Engineer: The target is a bacterial aspartate kinase: MSKIAIGGMVETPALVLLKVLGARKGPGVAGLALSTLGAHGVNVLCVVSSSDRHGRENMTVAVGRDDLDQALGLLQAVGEEIDSESIEVVRNCCLISVYGPHFSERPSIAGMIFDALAAGEIDIHAISTSVSTVSCLIDQGDLERARGQIQSVFLVP
The starting nanobody, numbered sequentially, is: QVQLVESGGGLVQAGDSLRLSCAASGRTFSRKIMGWFRQALGKEREFVAVINWDGSTIYYTDSVKGRFTISRDNAKNTVYLQMNSLKPEDTAVYYCARLSVIDSDPESYLRYVAYWGQGTQVTVSS

Structure prediction before any mutation:
Amino acid sequence: MSKIAIGGMVETPALVLLKVLGARKGPGVAGLALSTLGAHGVNVLCVVSSSDRHGRENMTVAVGRDDLDQALGLLQAVGEEIDSESIEVVRNCCLISVYGPHFSERPSIAGMIFDALAAGEIDIHAISTSVSTVSCLIDQGDLERARGQIQSVFLVP
Amino acid sequence: QVQLVESGGGLVQAGDSLRLSCAASGRTFSRKIMGWFRQALGKEREFVAVINWDGSTIYYTDSVKGRFTISRDNAKNTVYLQMNSLKPEDTAVYYCARLSVIDSDPESYLRYVAYWGQGTQVTVSS
């Protein structure tokens, strides 16, 4: 079986996830959290935000492990202003990103990546896709297996 | 104001089981994290167990894994600690707590506690 060629694969290890749960509904809530982190020099590698079924906002941010204490303190302080309910910290995560031309024109590529990770029984915390990139947040302990599963389907240069 | 009231403590023998309950007064729709802590005489208060609002995430301190089970009933606004195979070193005042953060591997859960209960004594004789 021939493998599908891709442009590359990048792994960003040593991440932690901060899940800010149940913030008040309203414009600017995620912006306040992200701008606060940025103003204090905390690099956010990935963010996912959505509304839950109760109309409150949930936001997950990925930061480097060394930034955890600062990011957590900042998000707790922001949490009082945005009336968030709780923060969940998930340690020992990583980001795996697959690059290639025109992924948006080949919608099967994202599905094939998900299928490869599922075949390895790899849980995904969050997914981000763009015109040329599919990025997955996973547990660090799954990184070697995730790499192998993706390489079994795709020809990585 | 949130009030947490523990019950179910007592004197038992090593090997026995005991179930603690913590009734929370106040808002019943809170998406809050709950936990159990304990403090033996002359020692610092230590983390025992924590559970998130829907029960999907639970952590225990190593010394109680496999013996203690935390659970919650959100309809009754109550959290439980089922303690099996009790040992004399489990003797302590047990405190229910409401937390602001749940963390997979924290240095200390004490810094996350927003409200404490009054405590209930558990004494395990040999």

Analyst: Every structure and binding effect here is computed, presumably a reasonable guess but never a measurement.

Engineer: Would S30R+R31G+V101T compromise the binder's hold?

Analyst: Unlikely; the predicted hold tightens, making this the running best. In CDR1, R30 takes over the salt bridge to target E85. G31 gives up arginine's bridges to target D52 and E85, but its backbone hydrogen-bonds to target S86. In CDR3, T101 keeps valine's packing against target I87 and adds a hydrogen bond to target Q76.

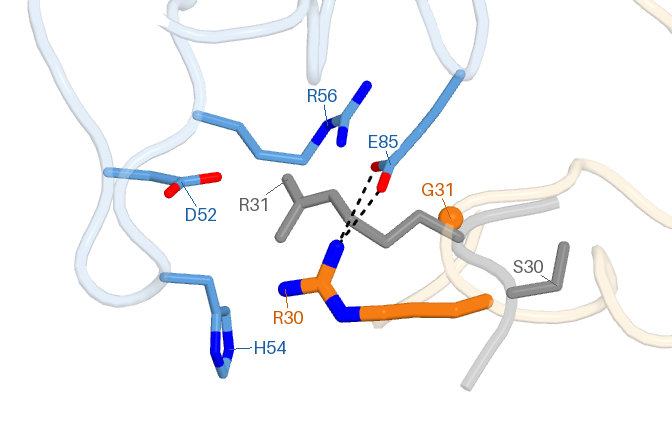
R31G and S30R near target D52, H54, R56 and E85, with old side chains gray, new ones orange and target residues blue. Dashes in these pictures mark polar contacts in a single prediction; some don't hold up in repeat predictions, and the text doesn't count them.

Engineer: If G31R+S100D+I102L were made, would binding suffer?

Analyst: Yes, predicted binding suffers. R31 trades the bond to target S86 for a bridge to E85, which binder R30 already engages. CDR3 positions 100 and 102 keep their backbone pairing with the target's I87–V89 strand, so the CDR1 trade may be the cost.

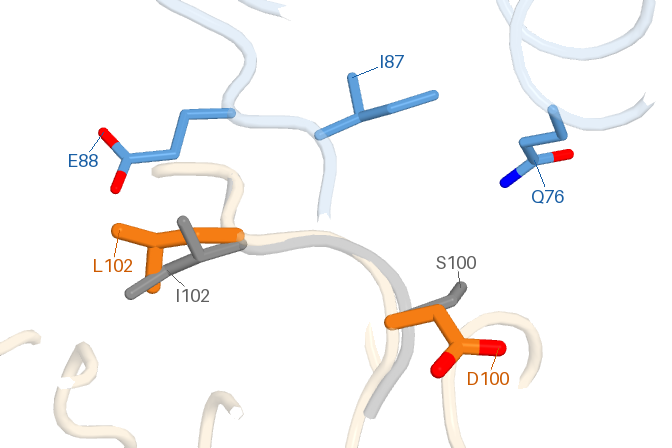
I102L and S100D near target Q76, I87 and E88.

Engineer: Does R30N+I33R+N52D beat the running best?

Analyst: No, it is predicted to be far poorer, with no reliable placement. It removes the arginine bridging target E85 and the isoleucine resting on target S86. In CDR2, N52 hydrogen-bonded to target E88, which could repel an aspartate.

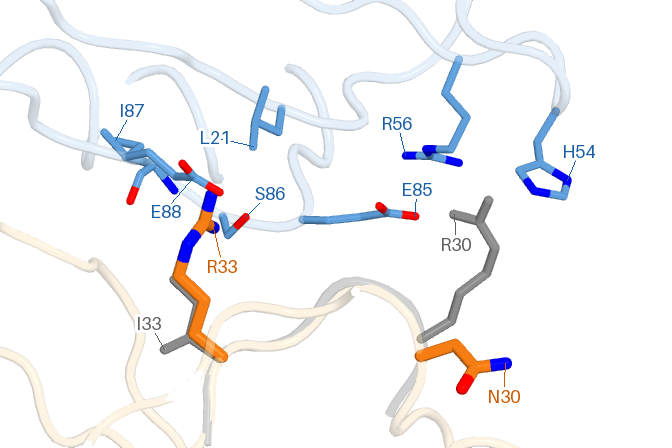
R30N and I33R, overlaid on the earlier pose, near target E85, S86 and E88.

Engineer: I'm worried T57K+S104D+R111K might wreck binding. Should I be?

Analyst: No, predicted binding improves, and this becomes the running best. In CDR3, where S104 only grazed the target, D104 bonds to the backbone of V89 and R91 and packs against V90 and R91. K111 loses arginine's bridge to target D69 but also its closeness to the positive R91. CDR2's K57 remains peripheral.

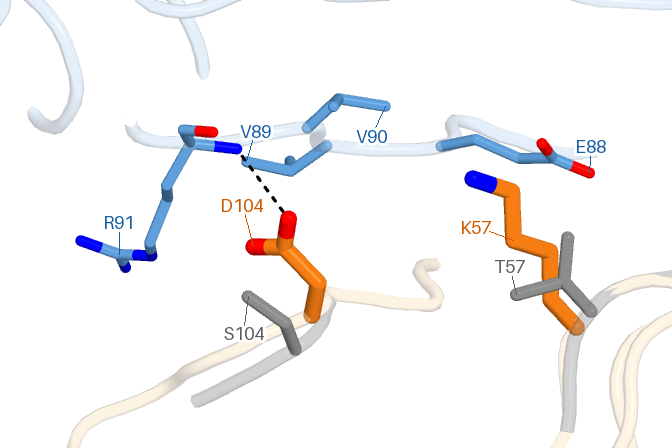
S104D and T57K beside target E88 through R91.

Engineer: Would G31R+S100P+I102L weaken the hold?

Analyst: Yes, the predicted hold weakens greatly, leaving the pose uncertain. Proline lacks a backbone NH and may disrupt position 100's pairing with target I87. The other two substitutions previously allowed a pose, though in a different background.

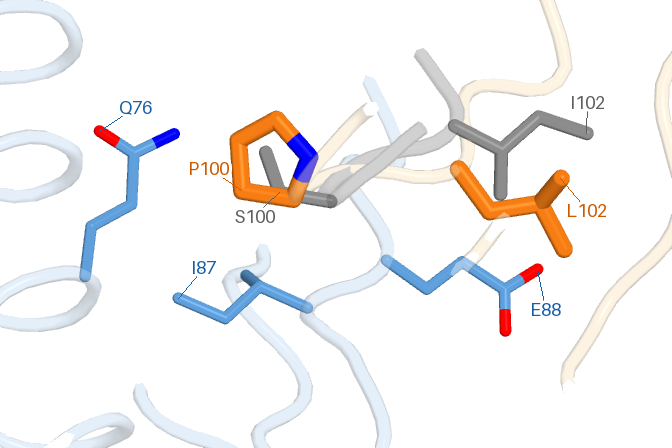
S100P and I102L near target Q76, I87 and E88.

Engineer: With N52R+S100T+I102H, would binding suffer?

Analyst: Yes, severely in the prediction, and no clear pose emerges. N52 bonded to target E88 and I102 packed against it; the bulkier arginine and histidine may not fit there. T100 also alters a position paired with target I87.

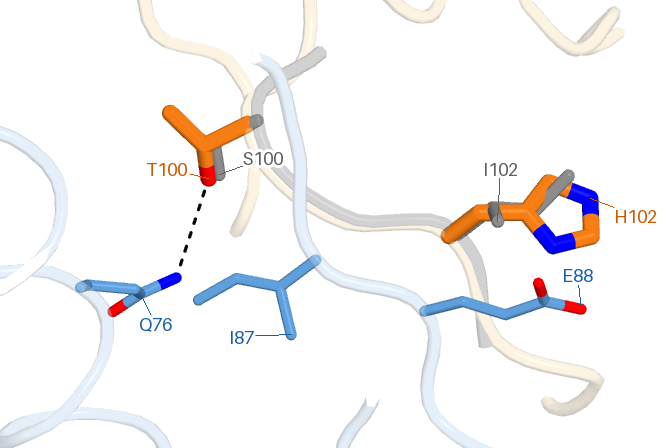
I102H and S100T near target Q76, I87 and E88.

Engineer: Is S100D+T101V+D104S a better binder?

Analyst: No, they are predicted to be on par, so the running best stays. V101 swaps threonine's hydrogen bond and I87 contact for packing against target L72 and Q76. D100 and S104 keep their backbone bonds, though S104 loses packing. Binder K57 now bridges target E88, perhaps offsetting the loss of N52's bond there.

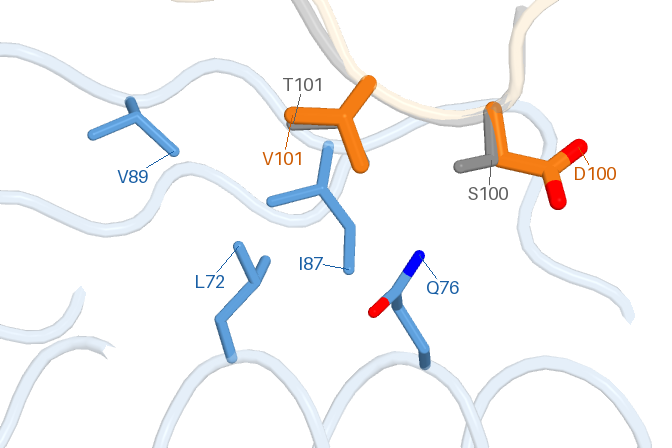
T101V and S100D near target L72, Q76, I87 and V89.

Engineer: Should I worry about T101V+I102L+D104T?

Analyst: Yes, binding is predicted to worsen. V101 cannot hydrogen-bond to target Q76, T104 loses packing against target V90 and R91, and binder D105 releases R91. L102 keeps isoleucine's contacts, and K57's new bridge to target E88 apparently cannot compensate.

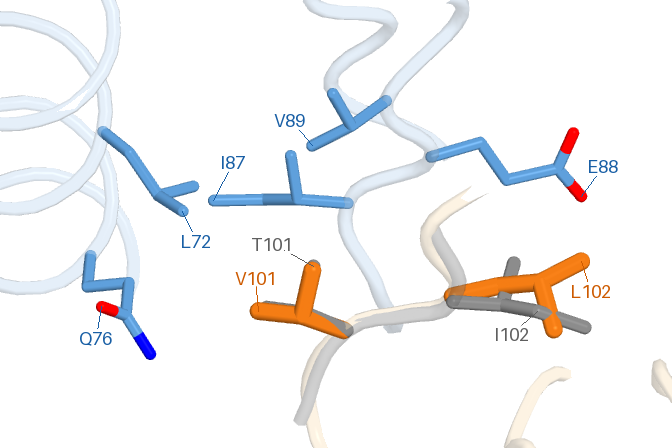
T101V and I102L near target L72, Q76 and I87 through V89.

Engineer: Would G31K+I33T+D103V loosen the hold?

Analyst: Yes, drastically by prediction, with no dependable pose. Both CDR1 substitutions alter residues touching target S86, while valine in CDR3 cannot reproduce D103's salt bridge to target R91.

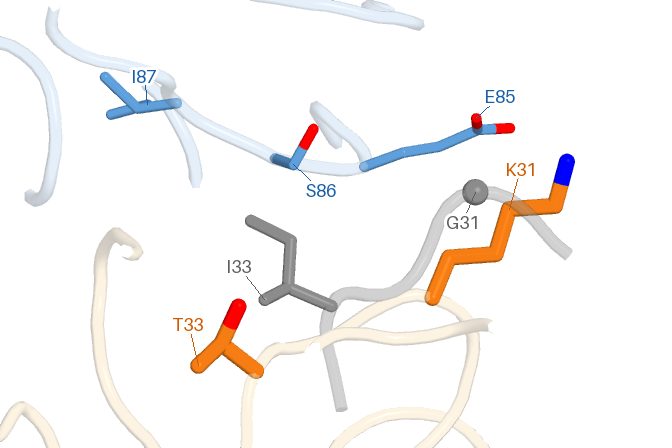
G31K and I33T near target E85, S86 and I87.

Engineer: If N52R+T101L+P106Q were made, would binding suffer?

Analyst: Yes, predicted binding falls sharply, and placement is unresolved. The side chains that hydrogen-bonded to target E88 and Q76 are both replaced. P106 only brushed target R91, but its rigidity may have shaped CDR3.

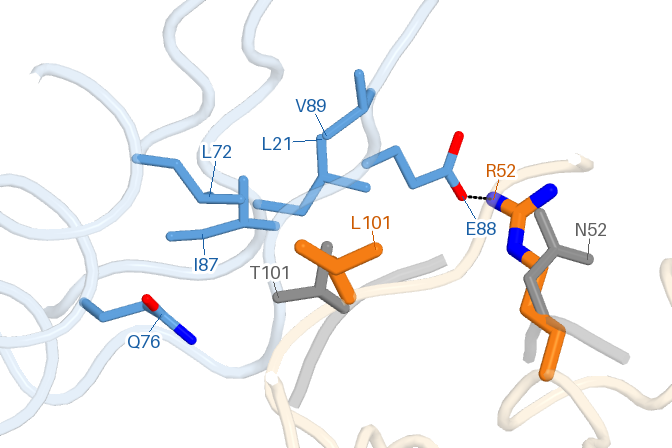
T101L and N52R near target L72, Q76, I87 and E88.

Engineer: Does G31P+N52T+D105E outperform the running best?

Analyst: No, it is predicted to be much poorer. P31 loses the bond to target S86, neighboring K32 releases target E85's backbone, and T52 no longer reaches target E88. E105 adds a hydrogen bond to target N92 and K57 bridges E88, seemingly too little in return.

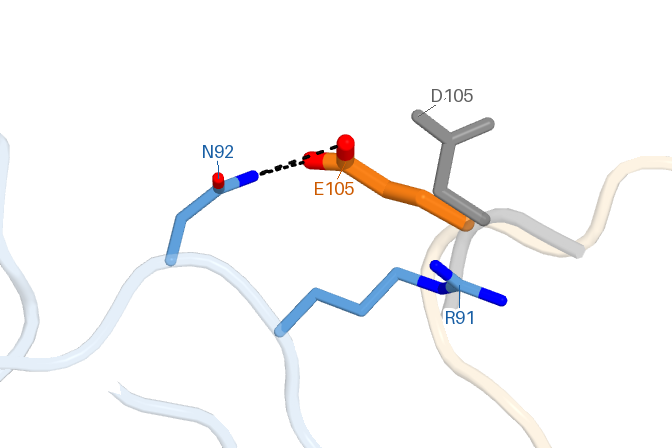
D105E beside target R91 and N92.

Engineer: Could S100D+E107S+Y109N wreck binding?

Analyst: No, it is predicted to enhance binding and becomes the running best. D100 keeps its backbone pairing with target I87, and CDR3 positions 107 and 109 make no lasting contact before or after. The benefit may be indirect: binder D103 and D105 now pack against target R91 and S108 hydrogen-bonds to it, although D105's backbone bond goes.

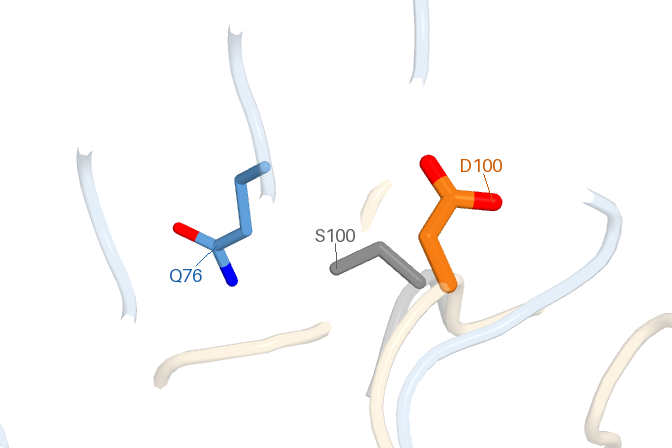
S100D near target Q76.

Engineer: Would D100N+T101V+I102L compromise the hold?

Analyst: Yes, the predicted hold weakens. Strand pairing survives, but V101 loses the hydrogen bond to target Q76, L102 stops packing against target E88, and binder G31 releases target S86. Isoleucine's beta branching may suit this extended backbone better than leucine's shape.

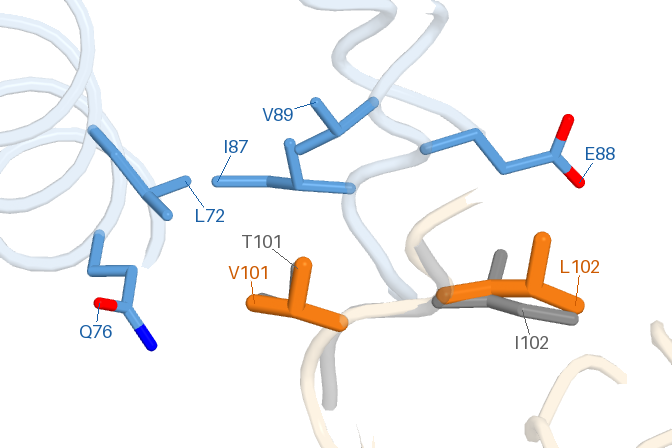
T101V and I102L near target L72, Q76 and I87 through V89.

Engineer: Would binding suffer with I102N+D103W+D104F?

Analyst: Yes, heavily in the prediction, with no trustworthy pose. These CDR3 positions lay along target I87 through R91. Asparagine removes hydrophobic packing, and large aromatics replace the acids beside R91, plausibly spoiling both fit and charge pairing.

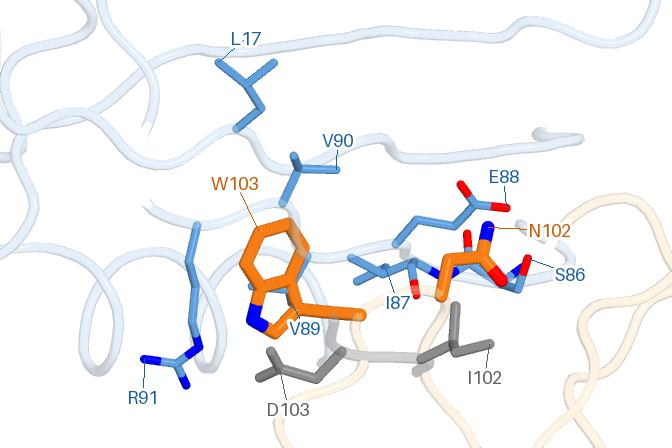
I102N and D103W, overlaid on the earlier pose, along target S86 through R91.

Engineer: Is N52D+T101I+Y112R better than the running best?

Analyst: No, it is predicted to be far poorer, and its position is unclear. Binder D52 could repel target E88, I101 lacks the hydroxyl for target Q76, and R112 replaces the CDR3 ring resting on target L72 with a charge.

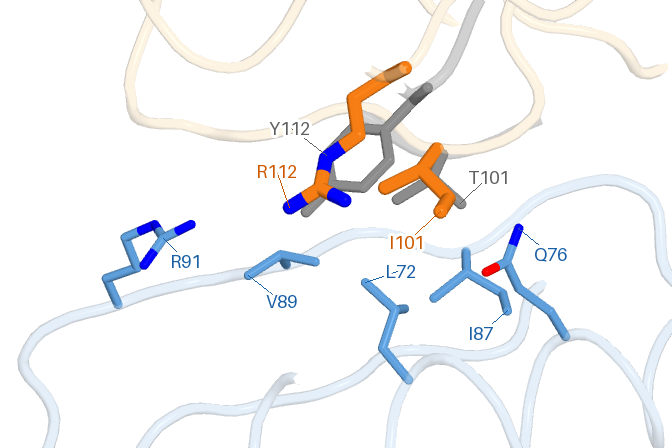
T101I and Y112R near target L72, Q76 and R91.

Engineer: Should T101I+S108P+Y112I worry me?

Analyst: Yes, binding is predicted to worsen greatly. I101 packs against target L72 and Q76 without threonine's hydrogen bond, and I112 loses L72, suggesting hydrophobicity alone cannot replace tyrosine's reach. P108 drops the bond to target R91, and binder D103 and D104 stop packing there.

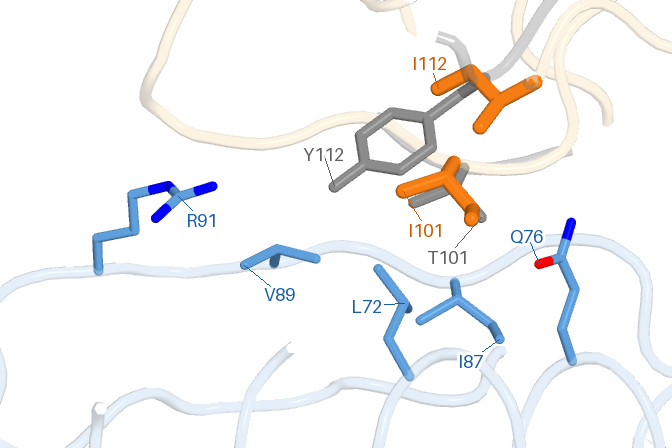
T101I and Y112I near target L72, Q76, I87 and R91.

Engineer: Would N52S+S108G+Y112S compromise the hold?

Analyst: Yes, the predicted loss is large, with no convincing pose. Each side chain shrinks, probably sacrificing contact with target E88, R91 and L72 respectively.

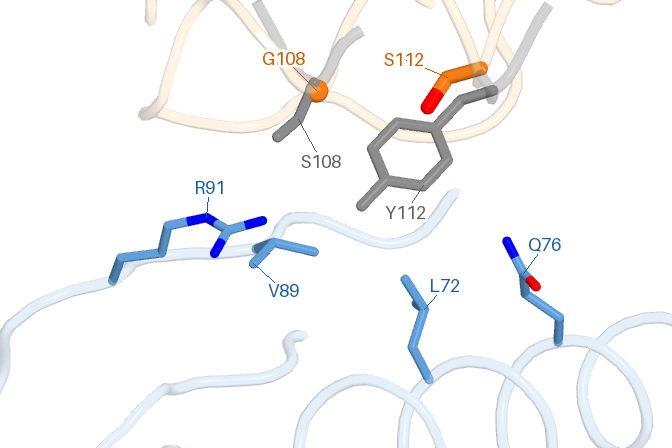
Y112S and S108G near target L72, Q76, V89 and R91.

Engineer: Which design is best overall?

Analyst: The one from round 12, carrying S30R+R31G+T57K+S100D+V101T+S104D+E107S+Y109N+R111K. It has a confidently modelled interface and far better predicted binding than the start: QVQLVESGGGLVQAGDSLRLSCAASGRTFRGKIMGWFRQALGKEREFVAVINWDGSKIYYTDSVKGRFTISRDNAKNTVYLQMNSLKPEDTAVYYCARLDTIDDDPSSNLKYVAYWGQGTQVTVSS

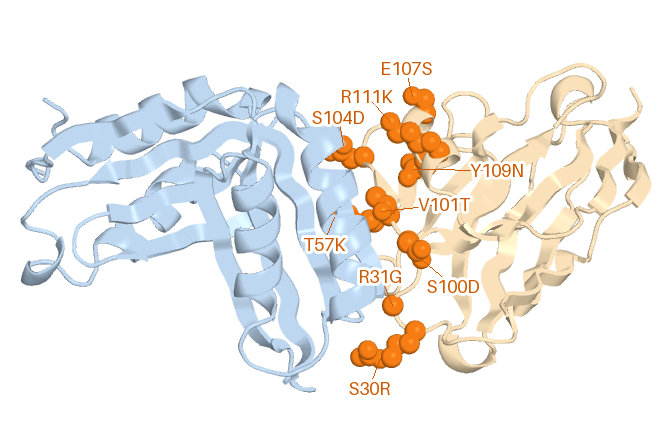
The final complex, with the target pale blue, the binder pale orange and side chains differing from the start as orange spheres.

Engineer: What does this target want from a binder?

Analyst: The predictions favor a CDR3 whose backbone at 100, 102 and 104 pairs with the target's I87–V89 strand, with isoleucine at 102. They favor aspartates at 103 through 105 and serine at 108 around target R91. On the target helix, Y112 covers L72 and T101 bonds to Q76, though valine at 101 broke even in one combination. Binder R30 and K32 engage target E85, G31 bonds to S86, and N52 to E88.

Substitutions always came in groups, so individual credit remains an inference. Still, every variant replacing N52, I102 or Y112 fared worse, as did those replacing G31. The predictions also argue against proline at 100 or 108, larger hydrophobic residues at 101, and uncharged replacements for D103.